# Designing a minibinder against a Streptomyces STAS domain-containing protein

The target is a STAS domain-containing protein from Streptomyces.

Target sequence: MWSHAVTGTRLVITLHEDPGIARRAQLAQDISALVRSHRPESVLVVLEDAAESSAALSAVLRAQRDLGMPMTVRAASVAVRRMLEMNGNDDLIVQARTGAAEDSAFTTAV

Starting minibinder sequence: SEEEPAEVLRRGKKLWRLLMEMHANEGAKYSEEELREMRDEAEELARKNPLLEPLRDEVLKFIREVQ

Structure prediction before any mutation:
Amino acid sequence: MWSHAVTGTRLVITLHEDPGIARRAQLAQDISALVRSHRPESVLVVLEDAAESSAALSAVLRAQRDLGMPMTVRAASVAVRRMLEMNGNDDLIVQARTGAAEDSAFTTAV
Amino acid sequence: SEEEPAEVLRRGKKLWRLLMEMHANEGAKYSEEELREMRDEAEELARKNPLLEPLRDEVLKFIREVQ
């Protein structure tokens, strides 16, 4: 479901697939446990296309809230990035994933 | 007819809040009536708003997964 790597003092967690409702809570706990184990100075969560789901977003947001530390989330979908930004959370930094295309949007473009 | 951008944004926030509340209650058993109400709300919020269809679809996906 996920993989991780440590680069310097940064923990990178890559989510490969949608956890669904059944594994949402476990995913949130796994993210939290990884961060607590590695004690990084910064955390980057990368959402692969299959992981850009409401369940995965809920898990990431839950983990960020429970950890209380800054996290960066990288996603390709504009809609996903807008939803994350709407939470009004200063500790959550949202970035476009490399090669991202504008395919749908929570915007005024229409 | 096309809606004002601000109204689309307000509907999107309501849909997102609905989704996050649904996930927060993951262990709850939902009655048939509750699932119908969730479906109806998501469909109404996305009515004539193609930009909101992905969010509506996430609500419908949730409903399929809990049934």

All structures and outcomes here are computed rather than measured, with each effect obtained by comparing predicted interfaces.

## 1. E2L, H23F and F62L

With E2L, H23F and F62L, the binder is predicted to bind far worse than the starting design and cannot be placed reliably. Originally, binder H23 in helix 1 packs against target R24, S54, A55 and S58 and hydrogen-bonds to S54, which a phenylalanine side chain cannot do. Binder F62 in helix 3 rests on target I21, while E2 has no lasting contact. Either of the contacting positions could explain the loss.

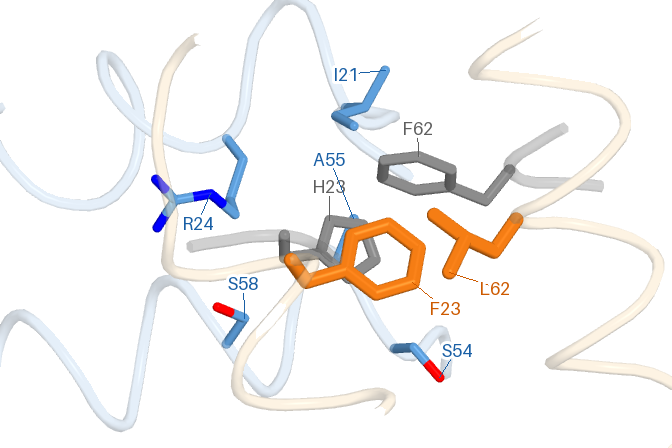
H23F and F62L beside target I21, R24, S54, A55 and S58, with old side chains gray, new ones orange and target residues blue. Only one of the repeated predictions is pictured each time, with dashes for its possible hydrogen bonds; a bond that most other predictions lack is treated as absent in the text.

## 2. E65Y

E65Y comes out behind in the prediction. The binder's E65, in helix 3, packs on target I21 but lies near the like-charged target D18. Tyrosine removes that repulsion, yet the pose becomes uncertain, so the ring may fit this site poorly.

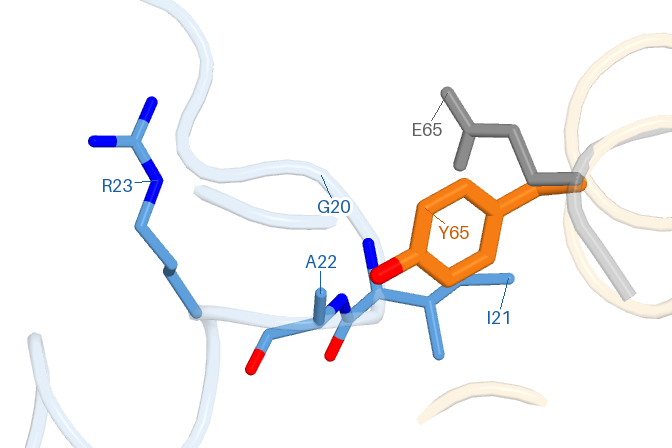
E65Y laid onto the earlier design's pose, near target G20, I21, A22 and R23.

## 3. E2Y

E2Y leaves predicted binding essentially unchanged and is not kept. Neither side chain makes steady contact from this spot near the binder's N-terminus, which suggests that E2L was the least important substitution in the first variant.

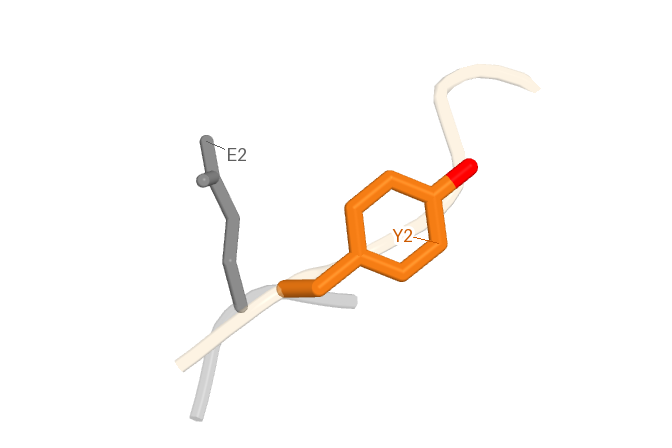
E2Y with the old binder laid onto the new pose, and no target residue close enough to draw.

## 4. K13W and E58R

Together, K13W and E58R are expected to hurt greatly, and no dependable pose emerges. Binder K13 in helix 1 normally lies against target M86, and binder E58 in helix 3 hydrogen-bonds to both the backbone and side chain of target S54. Arginine cannot replace a carboxylate as an acceptor, though the bulky tryptophan may also contribute.

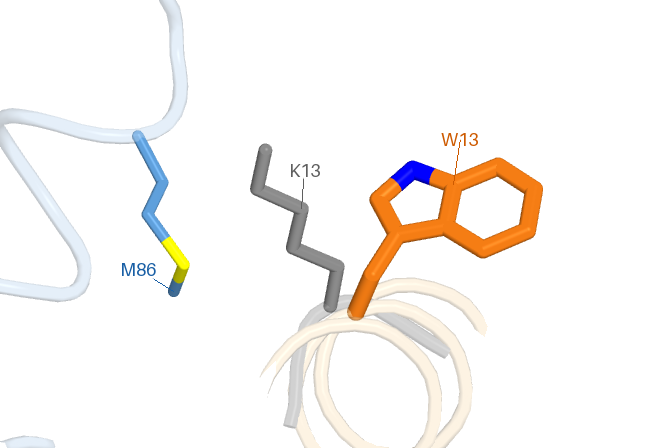
K13W laid onto the earlier design's pose, beside target M86.

## 5. E58D

The binder carrying E58D is predicted to bind worse, and its placement is uncertain. Aspartate keeps the charge but is one methylene shorter, so the hydrogen bonds to target S54 probably depend on glutamate's reach.

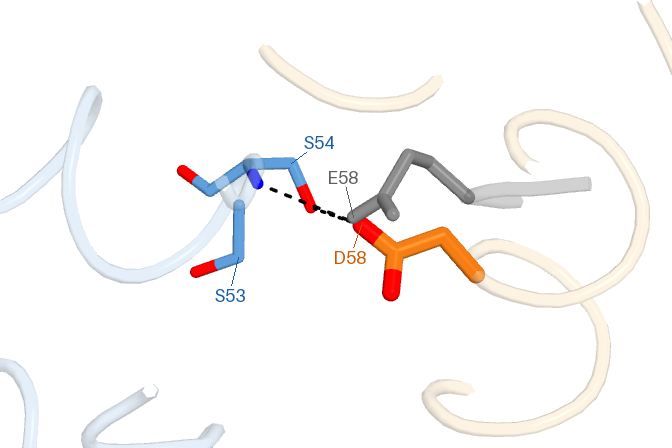
E58D beside target S53 and S54.

## 6. P5F and F62M

The pairing of P5F with F62M falls far behind in the prediction, with no well-defined complex. Binder P5, early in helix 1, only grazes target T108, whereas binder F62 packs on target I21. Flexible methionine may be a poor stand-in for the ring, but the effect of P5F cannot be separated out.

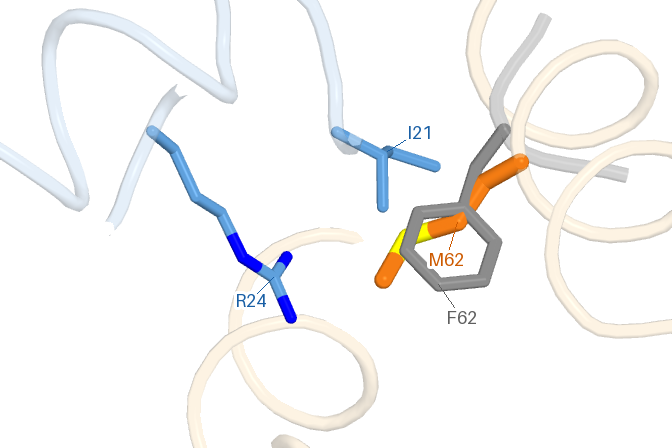
F62M beside target I21 and R24.

## 7. L52E

L52E alone is expected to hurt severely. The binder's L52 sits in the loop before helix 3 without steadily touching the target, so lost contacts do not explain why the pose becomes unreliable. A charge here may disturb hydrophobic packing that holds the loop in shape.

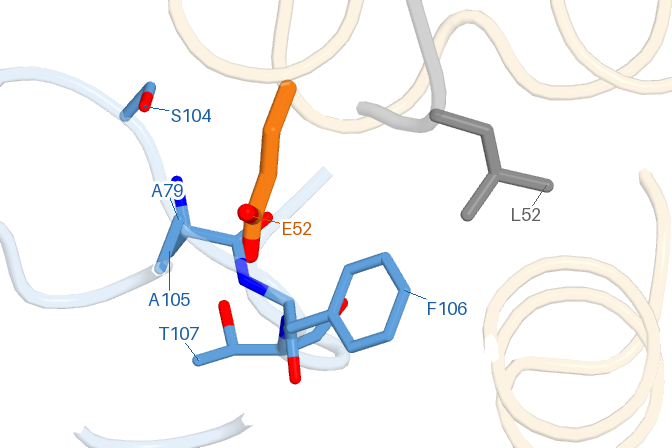
L52E laid onto the earlier design's pose, near target A79, S104, A105, F106 and T107.

## 8. E26M and K61N

With E26M and K61N, the binder is predicted to bind much worse and has no settled position. Binder E26, in the loop after helix 1, forms a salt bridge with target R24, as does binder K61 in helix 3 with target D18. Neutral replacements can sustain neither pairing, which plausibly accounts for the loss.

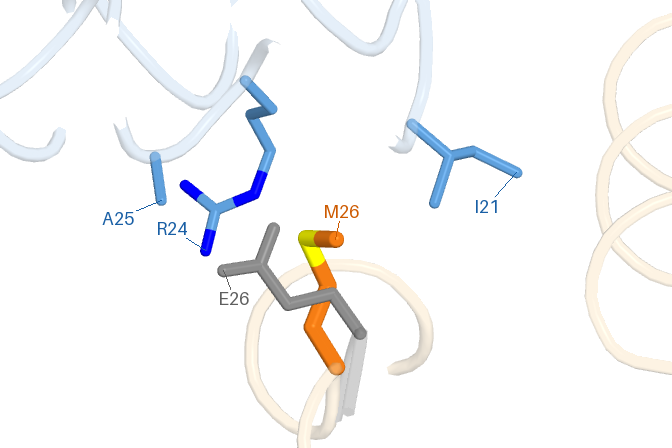
E26M beside target I21, R24 and A25.

## 9. M20P, F62L and E65V

The variant with M20P, F62L and E65V comes out far behind, and the prediction cannot dock it with confidence. Binder M20 packs on target S54 and S58, and binder F62 and E65 both lean on target I21. Proline is likely to distort helix 1, while the shorter leucine and valine may cover I21 less well.

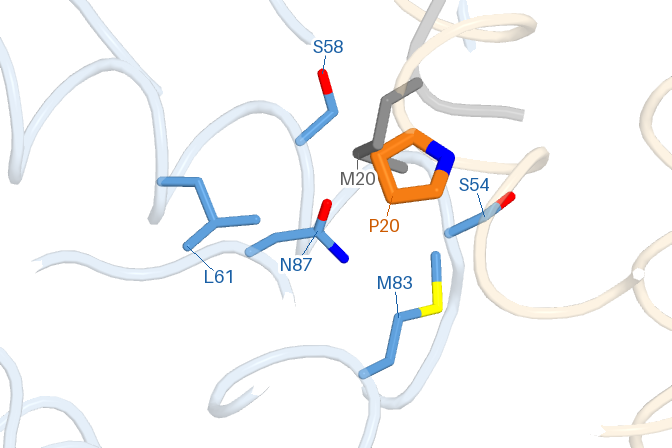
M20P near target S54, S58, L61, M83 and N87.

## 10. A24E and M38F

A24E with M38F is predicted to bind better, and this variant replaces the starting design as the best design so far. Binder A24 in helix 1 has no steady contact, but glutamate reaches target R62 and R65 and forms salt bridges with them. Binder position 38, in helix 2, makes no lasting contact as either residue. Charge pairing is the likelier explanation, although neither substitution is tested alone.

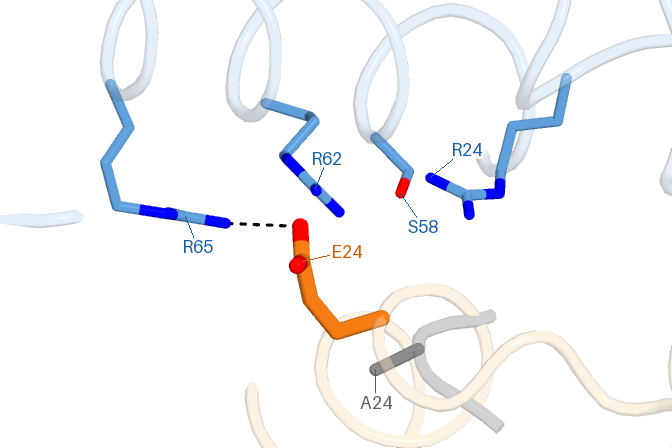
A24E among target R24, S58, R62 and R65.

## 11. K13H, L19Q and L52T

Adding K13H, L19Q and L52T is expected to hurt badly, leaving the binding mode unresolved. Beforehand, binder K13 packs on target M86 and binder L19, in helix 1, on target S54, while binder L52 has no steady partner. The last two positions both become more polar, which may weaken packing at the interface and within the loop.

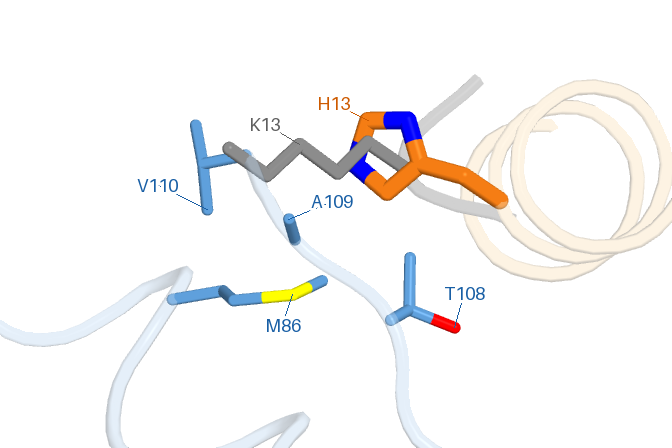
K13H near target M86, T108, A109 and V110.

## 12. L9Y and E26W

L9Y with E26W comes out behind the best design so far. Binder L9 in helix 1 packs on target M86, whereas tyrosine merely brushes target R82. Binder E26 now only skims target R24, and tryptophan packs against both R24 and A25, but the salt bridge from binder E24 to target R62 disappears. The added packing apparently fails to repay these losses.

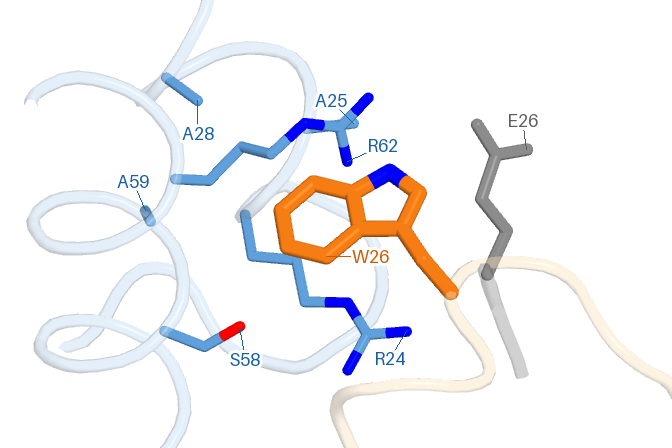
E26W near target R24, A25, S58 and R62.

## 13. L9E and E26L

The combination of L9E and E26L is predicted to bind worse. Binder L26 packs on target I21 and R24, but binder E9 gives up target M86 for a glancing contact with R82. As in the previous variant, both the leucine contact and the acid at position 26 are gone, so either could matter.

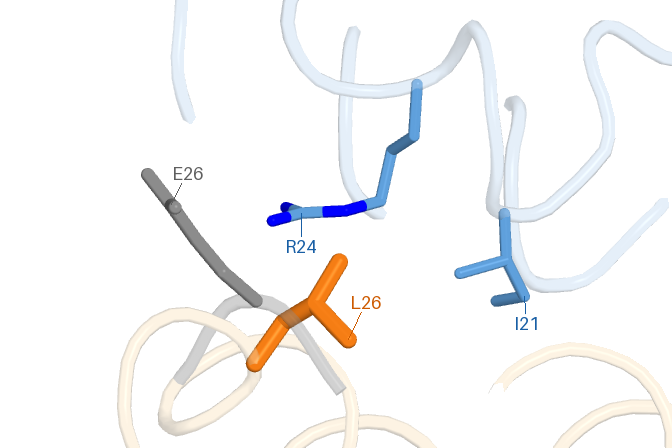
E26L beside target I21 and R24.

## 14. L52F

L52F comes out far ahead in the prediction and is carried forward in the best design so far. Like leucine, phenylalanine has no steady target contact, but the neighboring binder L51 now packs on target R82. The larger hydrophobic side chain may brace the loop in a favorable shape, an inference consistent with the poor showing of glutamate and of the threonine-containing variant.

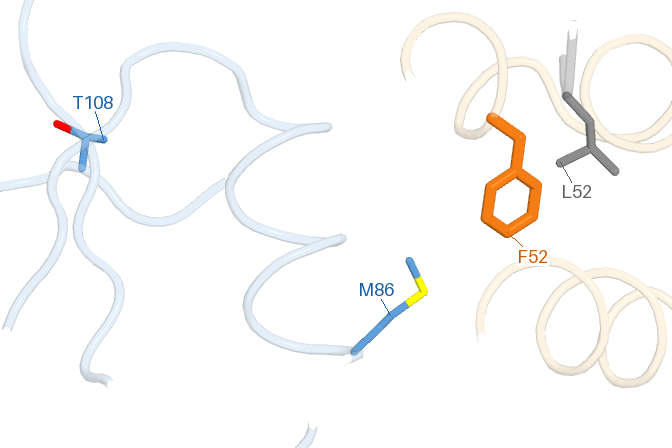
L52F near target M86 and T108.

## 15. K13Q and R17M

K13Q and R17M together make no appreciable difference to predicted binding and are not retained. Binder Q13 still packs on target M86 and adds a hydrogen bond to its backbone. Binder R17 in helix 1 lightly touches target M86 and N87, and methionine grazes only N87. Both positions seem to allow some variation, unless their effects cancel.

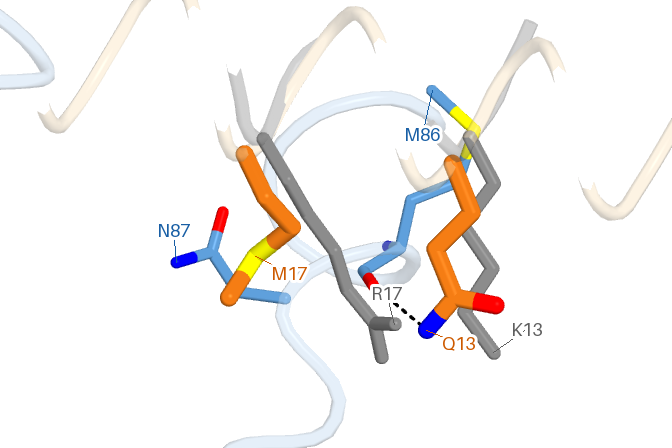
R17M and K13Q beside target M86 and N87.

## 16. K13Q, M20L and E58D

When K13Q is combined with M20L and E58D, the binder is predicted to bind far worse. Binder Q13 packs on target M83 as well as M86, and L20 trades target L61 for L57 and N87. Binder D58 keeps the hydrogen bond to the backbone of target S54 but loses the one to its side chain.

Elsewhere, binder W16 in helix 1 loses its hydrogen bonds to target N87 and the M83 backbone, and binder L51 leaves target R82. New contacts from binder W16 to target A79 and from binder H23 to the target A55 backbone evidently do not compensate. E58D, already unfavorable alone, probably shares responsibility.

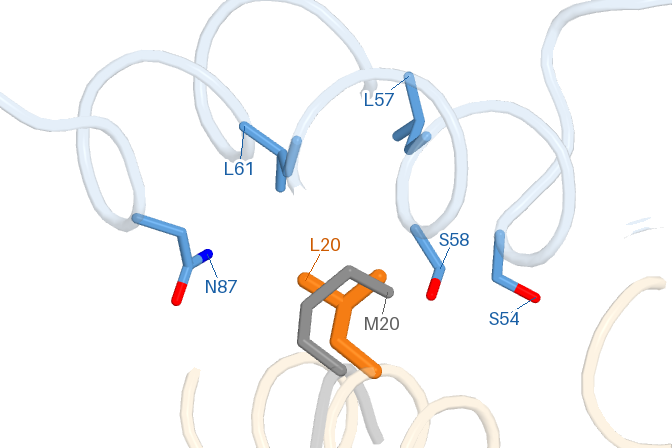
M20L among target S54, L57, S58, L61 and N87.

## 17. K13R, L51D and P54A

K13R, L51D and P54A are together expected to help, and all three enter the best design so far. Binder R13 keeps the contact with target M86, and D51 keeps that with target R82. Binder P54 in helix 3 packs on target A79, while alanine only brushes A79 and M83. These contacts do not clearly explain the gain. An acid near R82 may be favorable, although no salt bridge is seen.

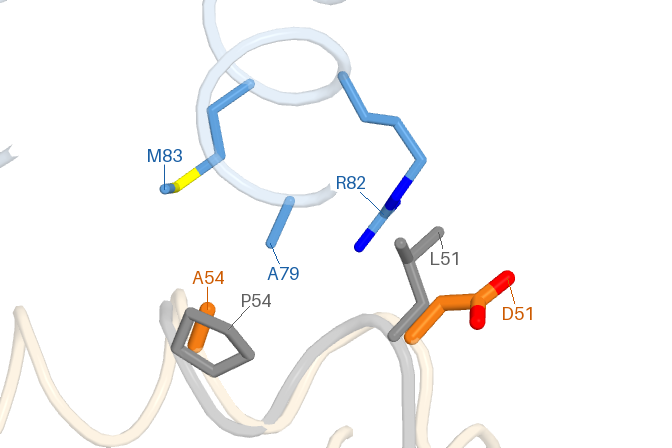
L51D and P54A near target A79, R82 and M83.

## 18. M20D

M20D puts the binder far behind in the prediction. Methionine packs on target S54, S58 and L61, whereas aspartate packs only on S58, adding a hydrogen bond to it and a salt bridge with target R65. Binder W16 gains contact with target S54 but loses its hydrogen bond to N87, and binder E65 loses its bond to the target I21 backbone. The new polar contacts seem a poor exchange for methionine's nonpolar reach.

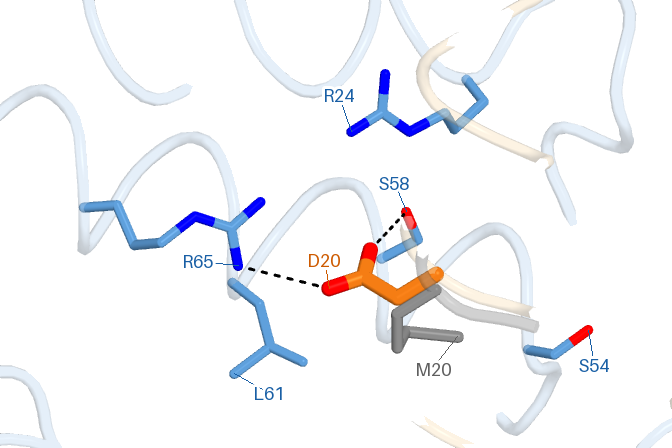
M20D among target R24, S54, S58, L61 and R65.

## 19. L19Y

L19Y is expected to hurt considerably, and the complex is no longer modelled with confidence. Binder L19 packs on target S54, which binder M20, H23 and E58 also contact. Tyrosine may be too large for this crowded site.

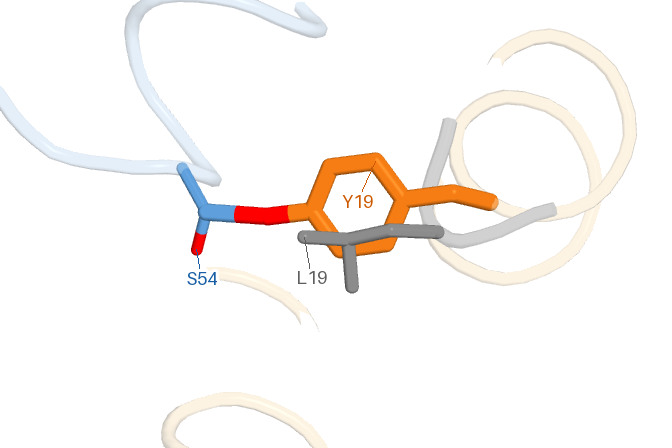
L19Y beside target S54.

## The best design and what the target wants

The best design overall comes from variant 17 and carries K13R, A24E, M38F, L51D, L52F and P54A. It is predicted to bind far better than the starting design, with a confidently modelled interface.

Final sequence: SEEEPAEVLRRGRKLWRLLMEMHENEGAKYSEEELREFRDEAEELARKNPDFEALRDEVLKFIREVQ

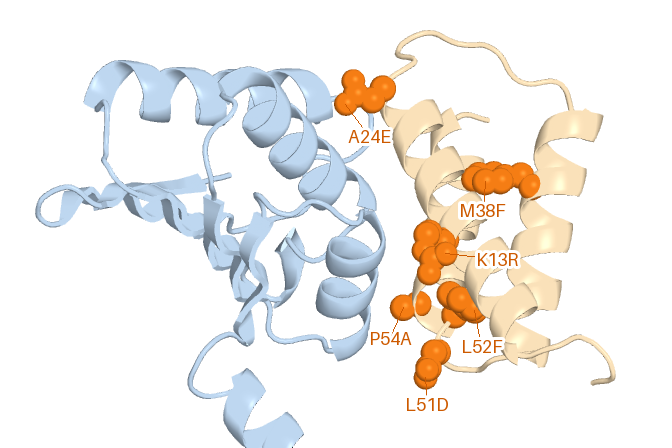
The final complex, with the target pale blue, the binder pale orange and side chains that differ from the start shown as orange spheres.

The predictions favor a close fit around target S54 and S58, with leucine at binder position 19, a long nonpolar methionine at 20, and histidine at 23 and full-length glutamate at 58 for hydrogen bonding. Alongside, binder W16, never itself substituted, packs on target L57, M83 and M86 and hydrogen-bonds to N87 and the M83 backbone. Binder R13 and L55 add packing on target M86 and M83, respectively, and binder F62 and E65 cover target I21.

Around these contacts, the predictions favor complementary charge: binder E24 facing target R24, R62 and R65, binder E26 facing R24, and binder K61 facing target D18. Binder position 52 does best with a large hydrophobic residue, despite making no steady contact. The clearest substitutions to avoid are acids at binder positions 20 and 52, a shorter acid at 58, and tyrosine at 19 or 65.